Sequence changes in a 72-residue minibinder against a putative transcriptional regulator

The target is a putative transcriptional regulator from Desulfomonile tiedjei, and the sequence used may be one domain of it. The binder is a helical minibinder of 72 residues. Everything said here about structure or binding comes from computation, and none of it has been measured.

Target sequence: MNEPTRTQYETGEETEDLTELFNEIKKLEFSREAEIFKALGHPVRLKIVYGLLKVGGCNVKNMQECLGLHQATVSQHLIHLKSRGIITSTRQGLEMIYSVTDVWAKCIVDNIEKKLKESQS

Starting binder sequence: SLSPEDERALEAAVNSGDENEALLILVPEIKEPEEKAKFEEYLDALDAGDVAGIKAARSEVIRLMLERRRNQ

Structure prediction before any mutation:
């Protein structure tokens, strides 16, 4: 009768789970995720992304008016967001329409909204 | 590469000195290491509120990119 091979899973499971967990953590880069968090880590940029998600896209003038900011300020933050692939632009006639394209950024902002609404209920 | 409409918009922005509009159009074309490094300086200056740094880095990114595009 063959000897069970269960010793590997029992002995290795406790120590190998901890070792394997730390080895998996060491492999995690988080470069893209940190880039997204850094881009969203500004009140104006967070407001821009939130607003674009609500309206489905808009131009700089509408963002300027809604946020009460100078055009240069809005444009500078759009440059940041666009450079990180969080928003994209589409030319519609003579104007540029910006919209959110990054799924991870959308998930983050949707969860912020959910928590805010739960706090108010 | 840019669409014909974006090429015209870029030319208009450059001629009028609207560097923010020029950079918004150029962002997808930032590819060379020197361009990327200067663009990161621009972003750092923006978050630091360094007005002089914003202007200097933005102008330099645009200069580098327009020079590359002319030289193909």
């Amino acid at each position: 009768m063959n000897e069970p091979t269960r010793t590997q899973y029992e002995t290795g499971e406790e120590t190998e789970d901890l070792t394997e967990l730390f080895n998996e953590i060491k492999k995690l880069e988080f470069s893209r995720e940190a880039e997204i968090f850094k881009a969203l880590g500004h009140p104006v940029r967070l407001k821009i992304v939130y607003g674009l998600l609500k309206v489905g896209g808009c131009n700089v003038k509408n963002m300027q008016e809604c946020l009460g900011l100078h055009q240069a300020t809005v444009s500078q933050h759009l440059i940041h967001l666009k450079s990180r692939g969080i928003i994209t632009s589409t030319r519609q006639g003579l104007e540029m329409i910006y919209s959110v394209t990054d799924v991870w950024a959308k998930c983050i902002v949707d969860n912020i909204e959910k928590k805010l609404k739960e706090s108010q209920s | 590469s840019l669409s014909p409409e974006d090429e015209r918009a870029l030319e208009a922005a450059v001629n009028s000195g609207d560097e923010n509009e020029a950079l918004l159009i150029l962002v997808p074309e930032i590819k060379e290491p020197e361009e990327k490094a200067k663009f990161e300086e621009y972003l750092d200056a923006l978050d630091a509120g360094d007005v002089a740094g914003i202007k200097a880095a933005r102008s330099e990114v645009i200069r580098l990119m327009l020079e590359r595009r002319r030289n193909q």

The starting design is modelled mainly against a helical stretch of the target running from Ala72 to Arg84, with Lys38, Arg45, Arg91 and Tyr98 at the edges. Helix 1 of the binder brings Glu5 and Asp6 to target Arg91, and Asp6 forms a salt bridge there. On helix 2, Asn20, Leu23 and Leu24 lie against target Ile79. Leu24 also reaches Ser75, Leu78 and Tyr98, and its backbone hydrogen-bonds to Lys82. Val27 and Pro28 cover Lys82. On helix 3, Phe39, Tyr42, Leu43 and Leu46 contact the target's helical stretch, while Glu40, Asp44 and Asp47 form salt bridges with target Arg84, Lys38 and Arg45. This design is the first baseline.

The first candidate carries two edits, Asn20 to Arg and Leu46 to Lys. Its predicted binding is greatly reduced, so the baseline stays. In the baseline, Asn20 touches target Ser75 and Ile79, and Leu46 covers Gln76 and His77. The model finds no dependable placement for the edited binder, so its new contacts cannot be read. A likely factor is added positive charge on a target surface already rich in Lys and Arg.

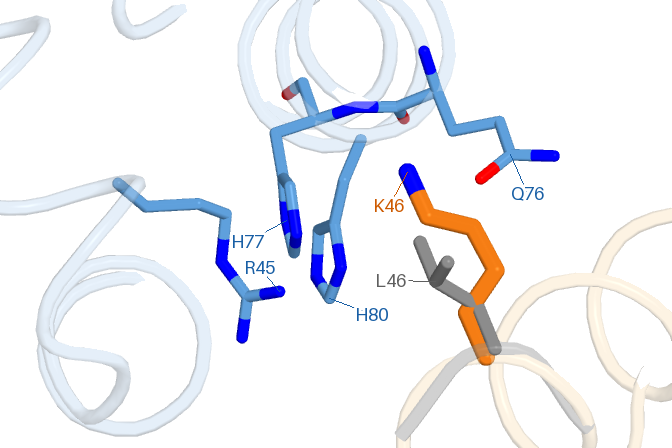
Leu46 to Lys, laid onto the earlier design's pose, with the old side chain gray, the new one orange and target Arg45, Gln76, His77 and His80 blue. Each close-up shows one of several predicted models, with close polar atoms joined by dashes; the text counts only contacts that most of the models share.

The second candidate combines Leu23 to Val, Ile25 to Asp, Tyr42 to Phe and Asp44 to Gln. It is a much poorer predicted binder, and the baseline is kept. Leu23 and Tyr42 both contact target Ile79, Asp44 pairs with Lys38, and Ile25 only grazes Arg91. The edited complex has no reliable modelled arrangement. Losing the charge of Asp44 opposite Lys38 may contribute, but the four edits cannot be separated.

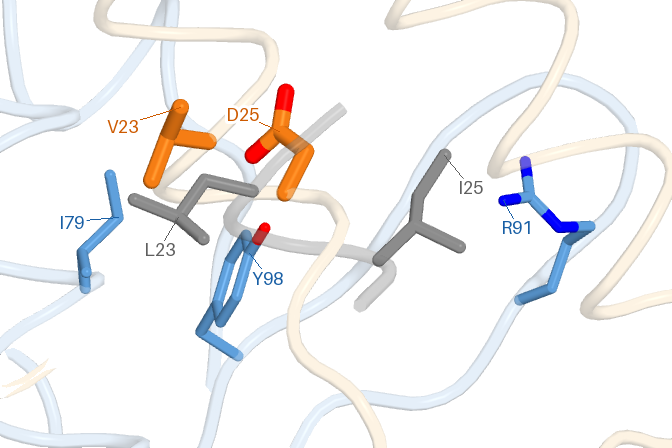
Leu23 to Val and Ile25 to Asp, laid onto the earlier design's pose, near target Ile79, Arg91 and Tyr98.

The third candidate pairs Glu32 to Asp with Leu46 to Phe. It is predicted to bind more tightly and becomes the new baseline. Residue 32 sits in a loop with no steady target contact before or after. Phe46 keeps the contacts with target Gln76 and His77; nearby, Asn20 now also touches Gln76 and Arg58 hydrogen-bonds to it, while Tyr42 loses most of its hold on Ile79. The larger aromatic side chain probably fills this site better, though no candidate tests it alone.

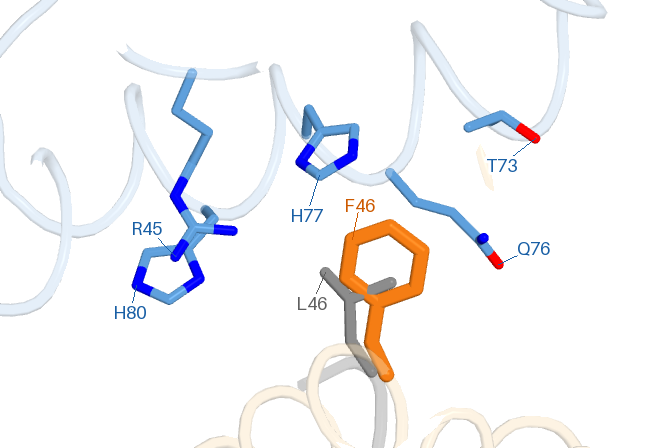
Leu46 to Phe, with target Arg45, Thr73, Gln76, His77 and His80.

Next come Asp6 to Glu and Asn20 to Asp. Predicted binding is greatly reduced, and the baseline does not change. Glu6 no longer makes the salt bridge with target Arg91, although it is still acidic. Asp20 keeps Ser75 and Ile79 but loses Gln76, and the hydrogen bond from Arg58 to Gln76 goes too. Tyr42 regains Ile79. The longer side chain at position 6 apparently does not suit the pairing with Arg91.

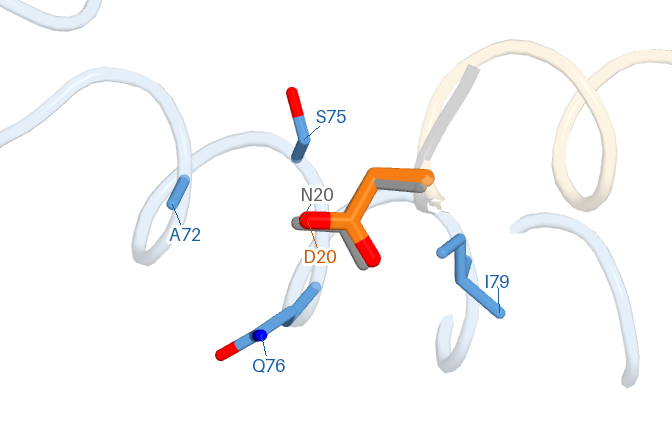
Asn20 to Asp, with target Ala72, Ser75, Gln76 and Ile79.

Another candidate has Val27 to Thr and Tyr42 to Phe. Its predicted binding is reduced, and it is set aside. Thr27 still covers target Lys82 and Ser83, as Val27 does, and Phe42 lies more firmly against Gln76 and Ile79 than Tyr42. The listed contacts therefore do not explain the loss.

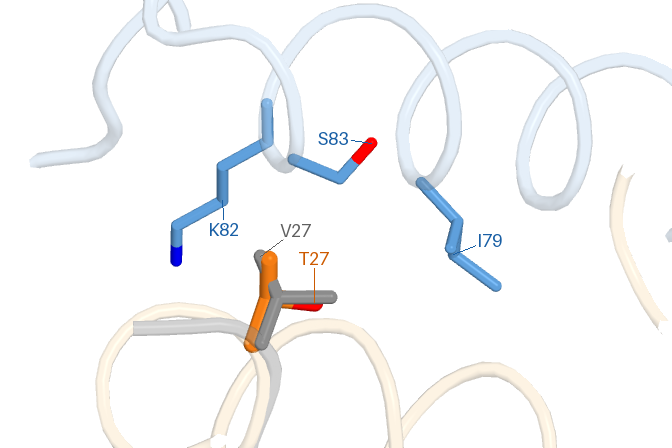
Val27 to Thr, with target Ile79, Lys82 and Ser83.

The same two positions change again, this time as Val27 to Asn and Tyr42 to Lys. This pair is expected to hurt binding badly, and the baseline holds. Val27 covers target Lys82 and Ser83, while Tyr42 makes only slight contact with Gln76 and Ile79. No trustworthy pose emerges for the edited pair. Swapping an aromatic side chain for a charged one beside Ile79 is a plausible cause.

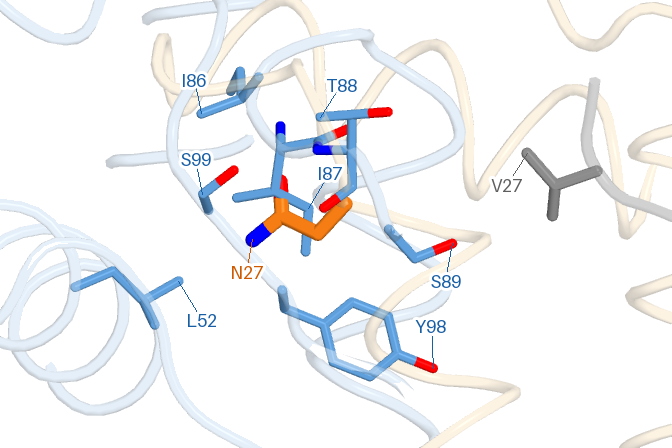
Val27 to Asn, laid onto the earlier design's pose, with target Leu52, Ile86, Ile87, Thr88, Ser89, Tyr98 and Ser99 drawn.

Four edits follow together: Phe39 to Tyr, Glu40 to Met, Asp47 to Ala and Ile54 to Val. The result is a far poorer predicted binder, and the baseline remains. Phe39 rests on target Ile79 and Ser83, Glu40 pairs with Arg84, Asp47 pairs with Arg45, and Ile54 has a faint contact with Gln76. The edited complex is not modelled with confidence. Removing two acids that face arginines is a reasonable explanation, but not an isolated one.

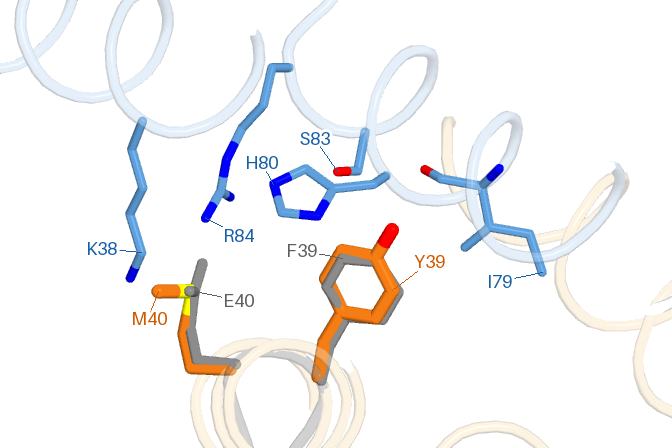
Phe39 to Tyr and Glu40 to Met, laid onto the earlier design's pose, with target Lys38, Ile79, His80, Ser83 and Arg84.

In the next candidate the edits are Asn20 to Asp, Leu23 to Phe, Leu24 to Glu and Leu43 to Phe. Predicted binding falls by a large margin, and the edits are not kept. Leu24 contacts target Leu78, Ile79 and Tyr98, Leu23 contacts Ile79, and Leu43 contacts His80. The binder's new position is too uncertain to interpret. An acid replacing Leu24 in this largely nonpolar spot may be part of the problem.

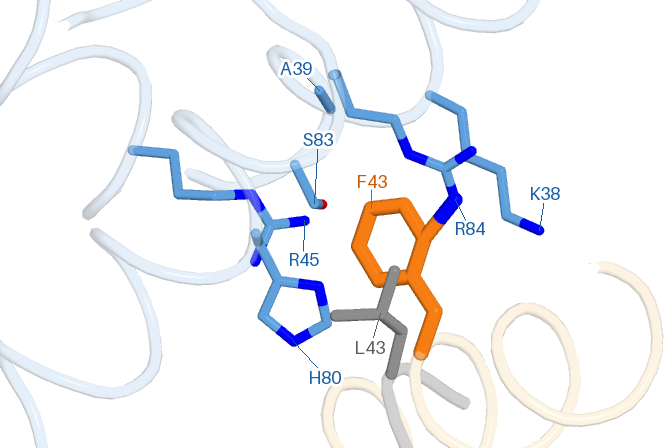
Leu43 to Phe, with target Lys38, Ala39, Arg45, His80, Ser83 and Arg84.

Asp6 to Gly and Leu43 to Ala are tried together. This candidate is predicted to bind more weakly, and the baseline stands. Gly6 cannot pair with target Arg91, and Leu24 loses Tyr98. Ala43 still touches His80. There are gains as well: Glu40 pairs with Lys38, Tyr42 meets Ile79, and Asp47 hydrogen-bonds to His80. These apparently do not make up for the lost charge and bulk.

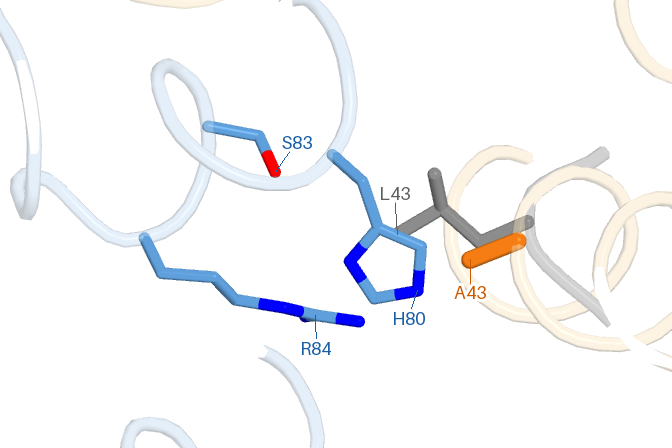
Leu43 to Ala, with target His80, Ser83 and Arg84.

A further candidate carries Glu5 to Lys, Asp6 to Ser, Tyr42 to Arg and Asp47 to Arg. It is expected to bind far more weakly, so nothing is carried forward. Glu5 and Asp6 both face target Arg91, and Asp47 pairs with Arg45. The variant gives no dependable pose. Positive side chains placed opposite arginines should repel them, which fits the direction of the result.

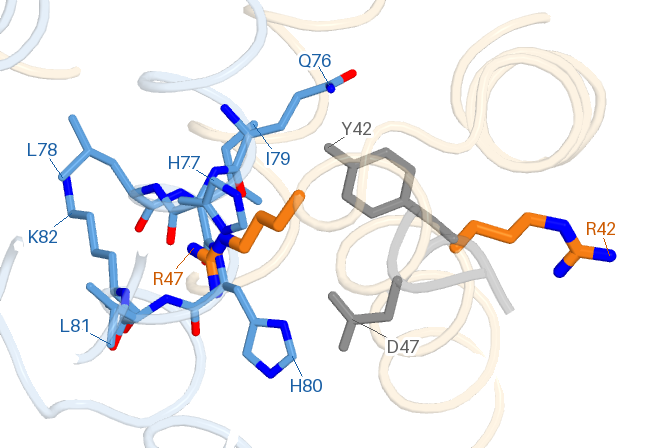
Tyr42 to Arg and Asp47 to Arg, laid onto the earlier design's pose, with target residues Gln76 to Lys82.

Leu23 to Arg is combined with Arg58 to Met. Predicted binding is again greatly reduced, and the baseline is retained. Leu23 lies on target Ile79, and Arg58 hydrogen-bonds to Gln76. With these edits the model no longer places the binder reliably. A charged side chain is a poor match for Ile79, and Met cannot replace the hydrogen bond of Arg58, but the two effects are not separated.

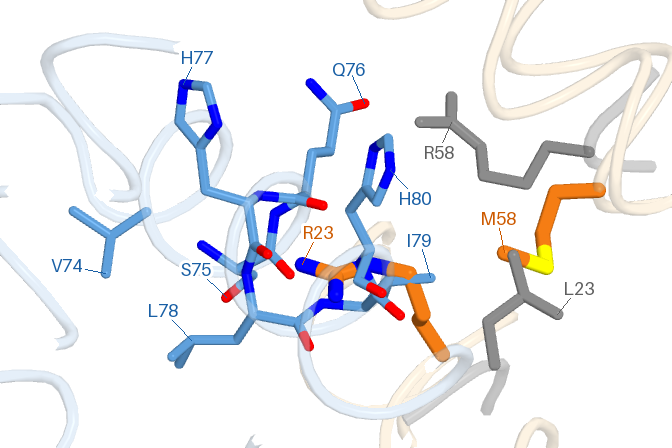
Leu23 to Arg and Arg58 to Met, laid onto the earlier design's pose, with target residues Val74 to His80.

Asn20 to Asp returns, now with Asp47 to Glu. The candidate is a poorer predicted binder, and the baseline is unchanged. Glu47 keeps the salt bridge with target Arg45. Asp20 holds only Ile79, losing Ser75 and Gln76, and the hydrogen bond between Arg58 and Gln76 disappears, while Tyr42 regains Ile79. The thinner contact around Gln76 is the likelier reason.

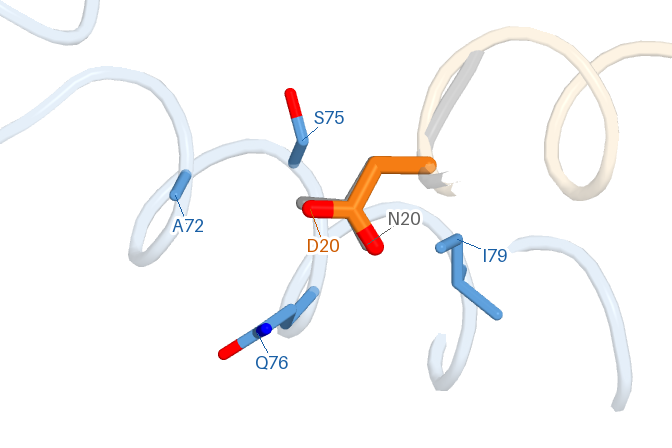
Asn20 to Asp, with target Ala72, Ser75, Gln76 and Ile79.

Leu24 to Glu and Val27 to Thr form the next pair. Predicted binding drops sharply, and the baseline stays in place. Glu24 looks well connected: it forms a salt bridge with target Lys82, hydrogen-bonds to Ser89 and Tyr98, and keeps its backbone hydrogen bond to Lys82. Yet it loses Leu78, and Asn20 loses Ser75 and Ile79. Thr27 keeps its contacts. The new polar links apparently do not repay the lost nonpolar contact.

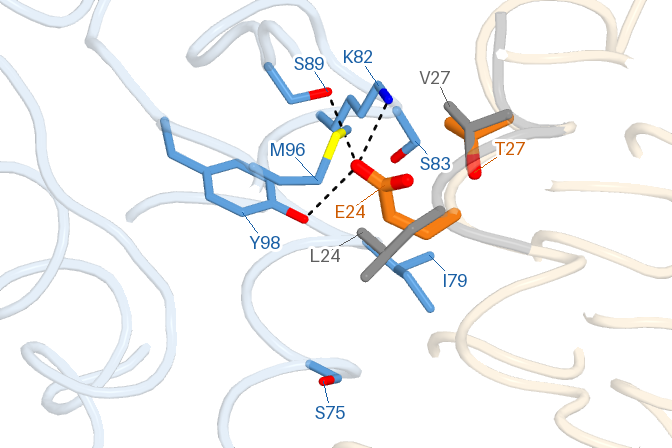
Leu24 to Glu and Val27 to Thr, with target Ser75, Ile79, Lys82, Ser83, Ser89, Met96 and Tyr98.

Val27 to Ala and Phe46 to Asn are then made together. The candidate is predicted to bind much more weakly, and neither edit is kept. Ala27 touches target Ser83 but not Lys82. Asn46 hydrogen-bonds to the backbone of Gln76 but no longer covers His77. Asn20 and Arg58 also lose Gln76, though Tyr42 gains Ile79. Both edits shrink nonpolar side chains, which probably costs contact area.

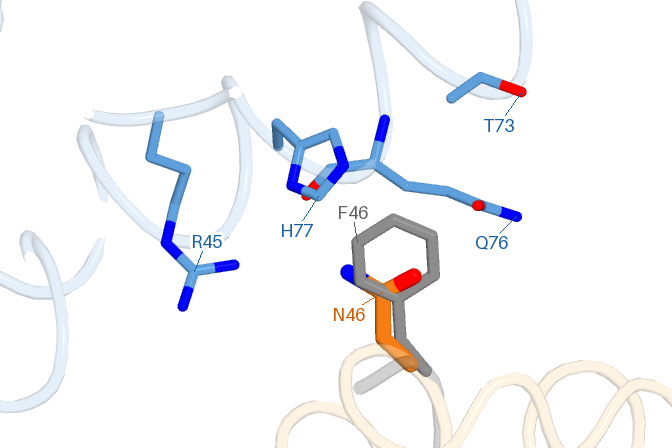
Phe46 to Asn, with target Arg45, Thr73, Gln76 and His77.

Another set holds Glu40 to His, Phe46 to Tyr, Asp47 to Gly and Ile54 to Ala. It is a much poorer predicted binder, and the baseline persists. Tyr46 hydrogen-bonds to target Gln76 but loses His77. The salt bridges to Arg84, Arg45 and Lys38 all vanish, the last although Asp44 is unedited. Asn20 and Arg58 lose Gln76, and Tyr42 gains Ile79. The lost charge pairing is the most probable cause.

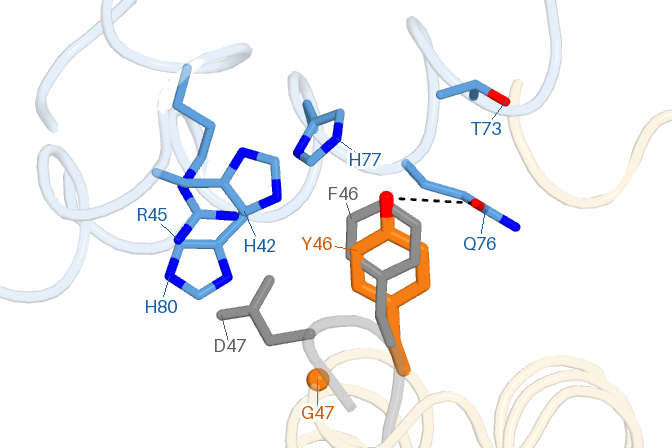
Phe46 to Tyr and Asp47 to Gly, with target His42, Arg45, Thr73, Gln76, His77 and His80.

The following candidate has Glu21 to Ala, Pro28 to Asp, Ala45 to Leu and Ile54 to Ala. Predicted binding is improved, and all four edits enter the new baseline. Asp28 forms a salt bridge with target Lys82, where Pro28 made only nonpolar contact. Residues 21 and 45 have no steady target contact in either version, and Ala54 gives up a faint touch on Gln76. The opposite charge at position 28 may help, but the gain belongs to the set.

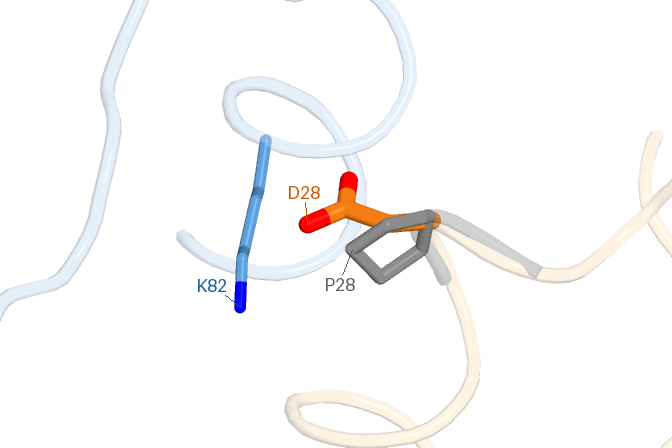
Pro28 to Asp, with target Lys82.

Ala9 to Tyr and Asp28 to Gln are tested on this baseline. Predicted binding is essentially unchanged, and the edits are not carried forward. Tyr9 lies against target Arg91, which Ala9 only brushes, and Glu5 gains a salt bridge with Arg91. Gln28 still covers Lys82 but loses the salt bridge. These gains and losses may roughly cancel.

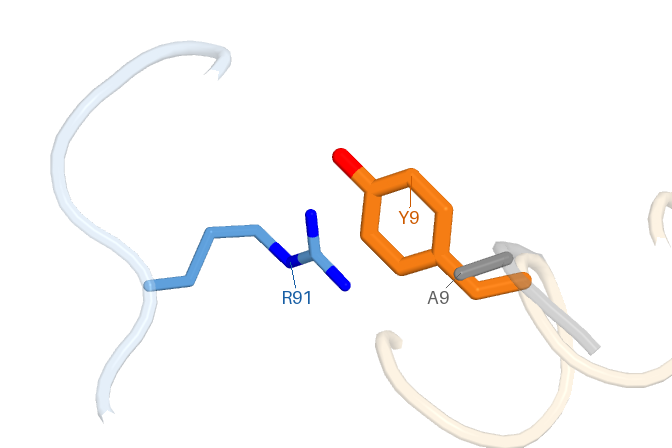
Ala9 to Tyr, with target Arg91.

The best design overall is therefore the baseline that already holds Glu32 to Asp, Leu46 to Phe, Glu21 to Ala, Pro28 to Asp, Ala45 to Leu and Ile54 to Ala. It is a better predicted binder than the starting design.

Final binder sequence: SLSPEDERALEAAVNSGDENAALLILVDEIKDPEEKAKFEEYLDLFDAGDVAGAKAARSEVIRLMLERRRNQ

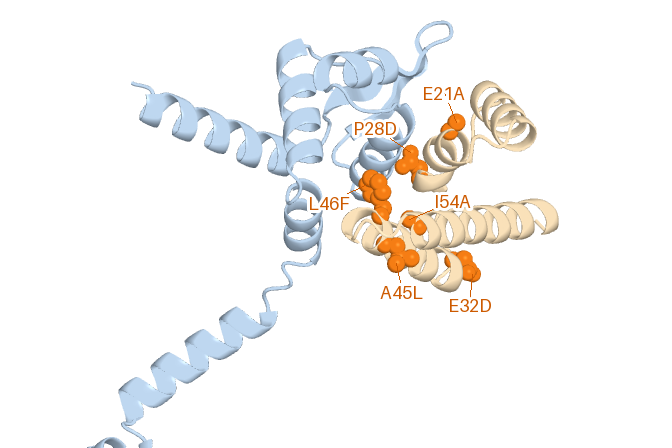
The whole final complex, with the target pale blue, the binder pale orange and the side chains that differ from the start shown as orange spheres.

For this target, the predictions favor a nonpolar center ringed by acids. Leu23 and Leu24 serve target Ile79, with Leu24 also reaching Leu78 and Tyr98; charged replacements at either position appear only in candidates that do much worse. Position 46 favors Phe over target Gln76 and His77, while Lys, Asn and Tyr all occur in losing sets. Val27, Phe39 and Leu43 also seem worth keeping, as does Asn20 near Gln76, though every test of them includes other edits.

Around this center, the predictions favor Asp6 toward Arg91, Glu40 toward Arg84, Asp44 toward Lys38 and Asp47 toward Arg45. Acidity alone may not be enough, since Glu6 loses its salt bridge. At position 28, Asp belongs to an improved set, but Gln with Tyr9 does equally well, so a charge there is not shown to be essential. The patterns to avoid are added positive charge facing the target's Lys and Arg residues, and polar replacements in the nonpolar center, even when they form new hydrogen bonds.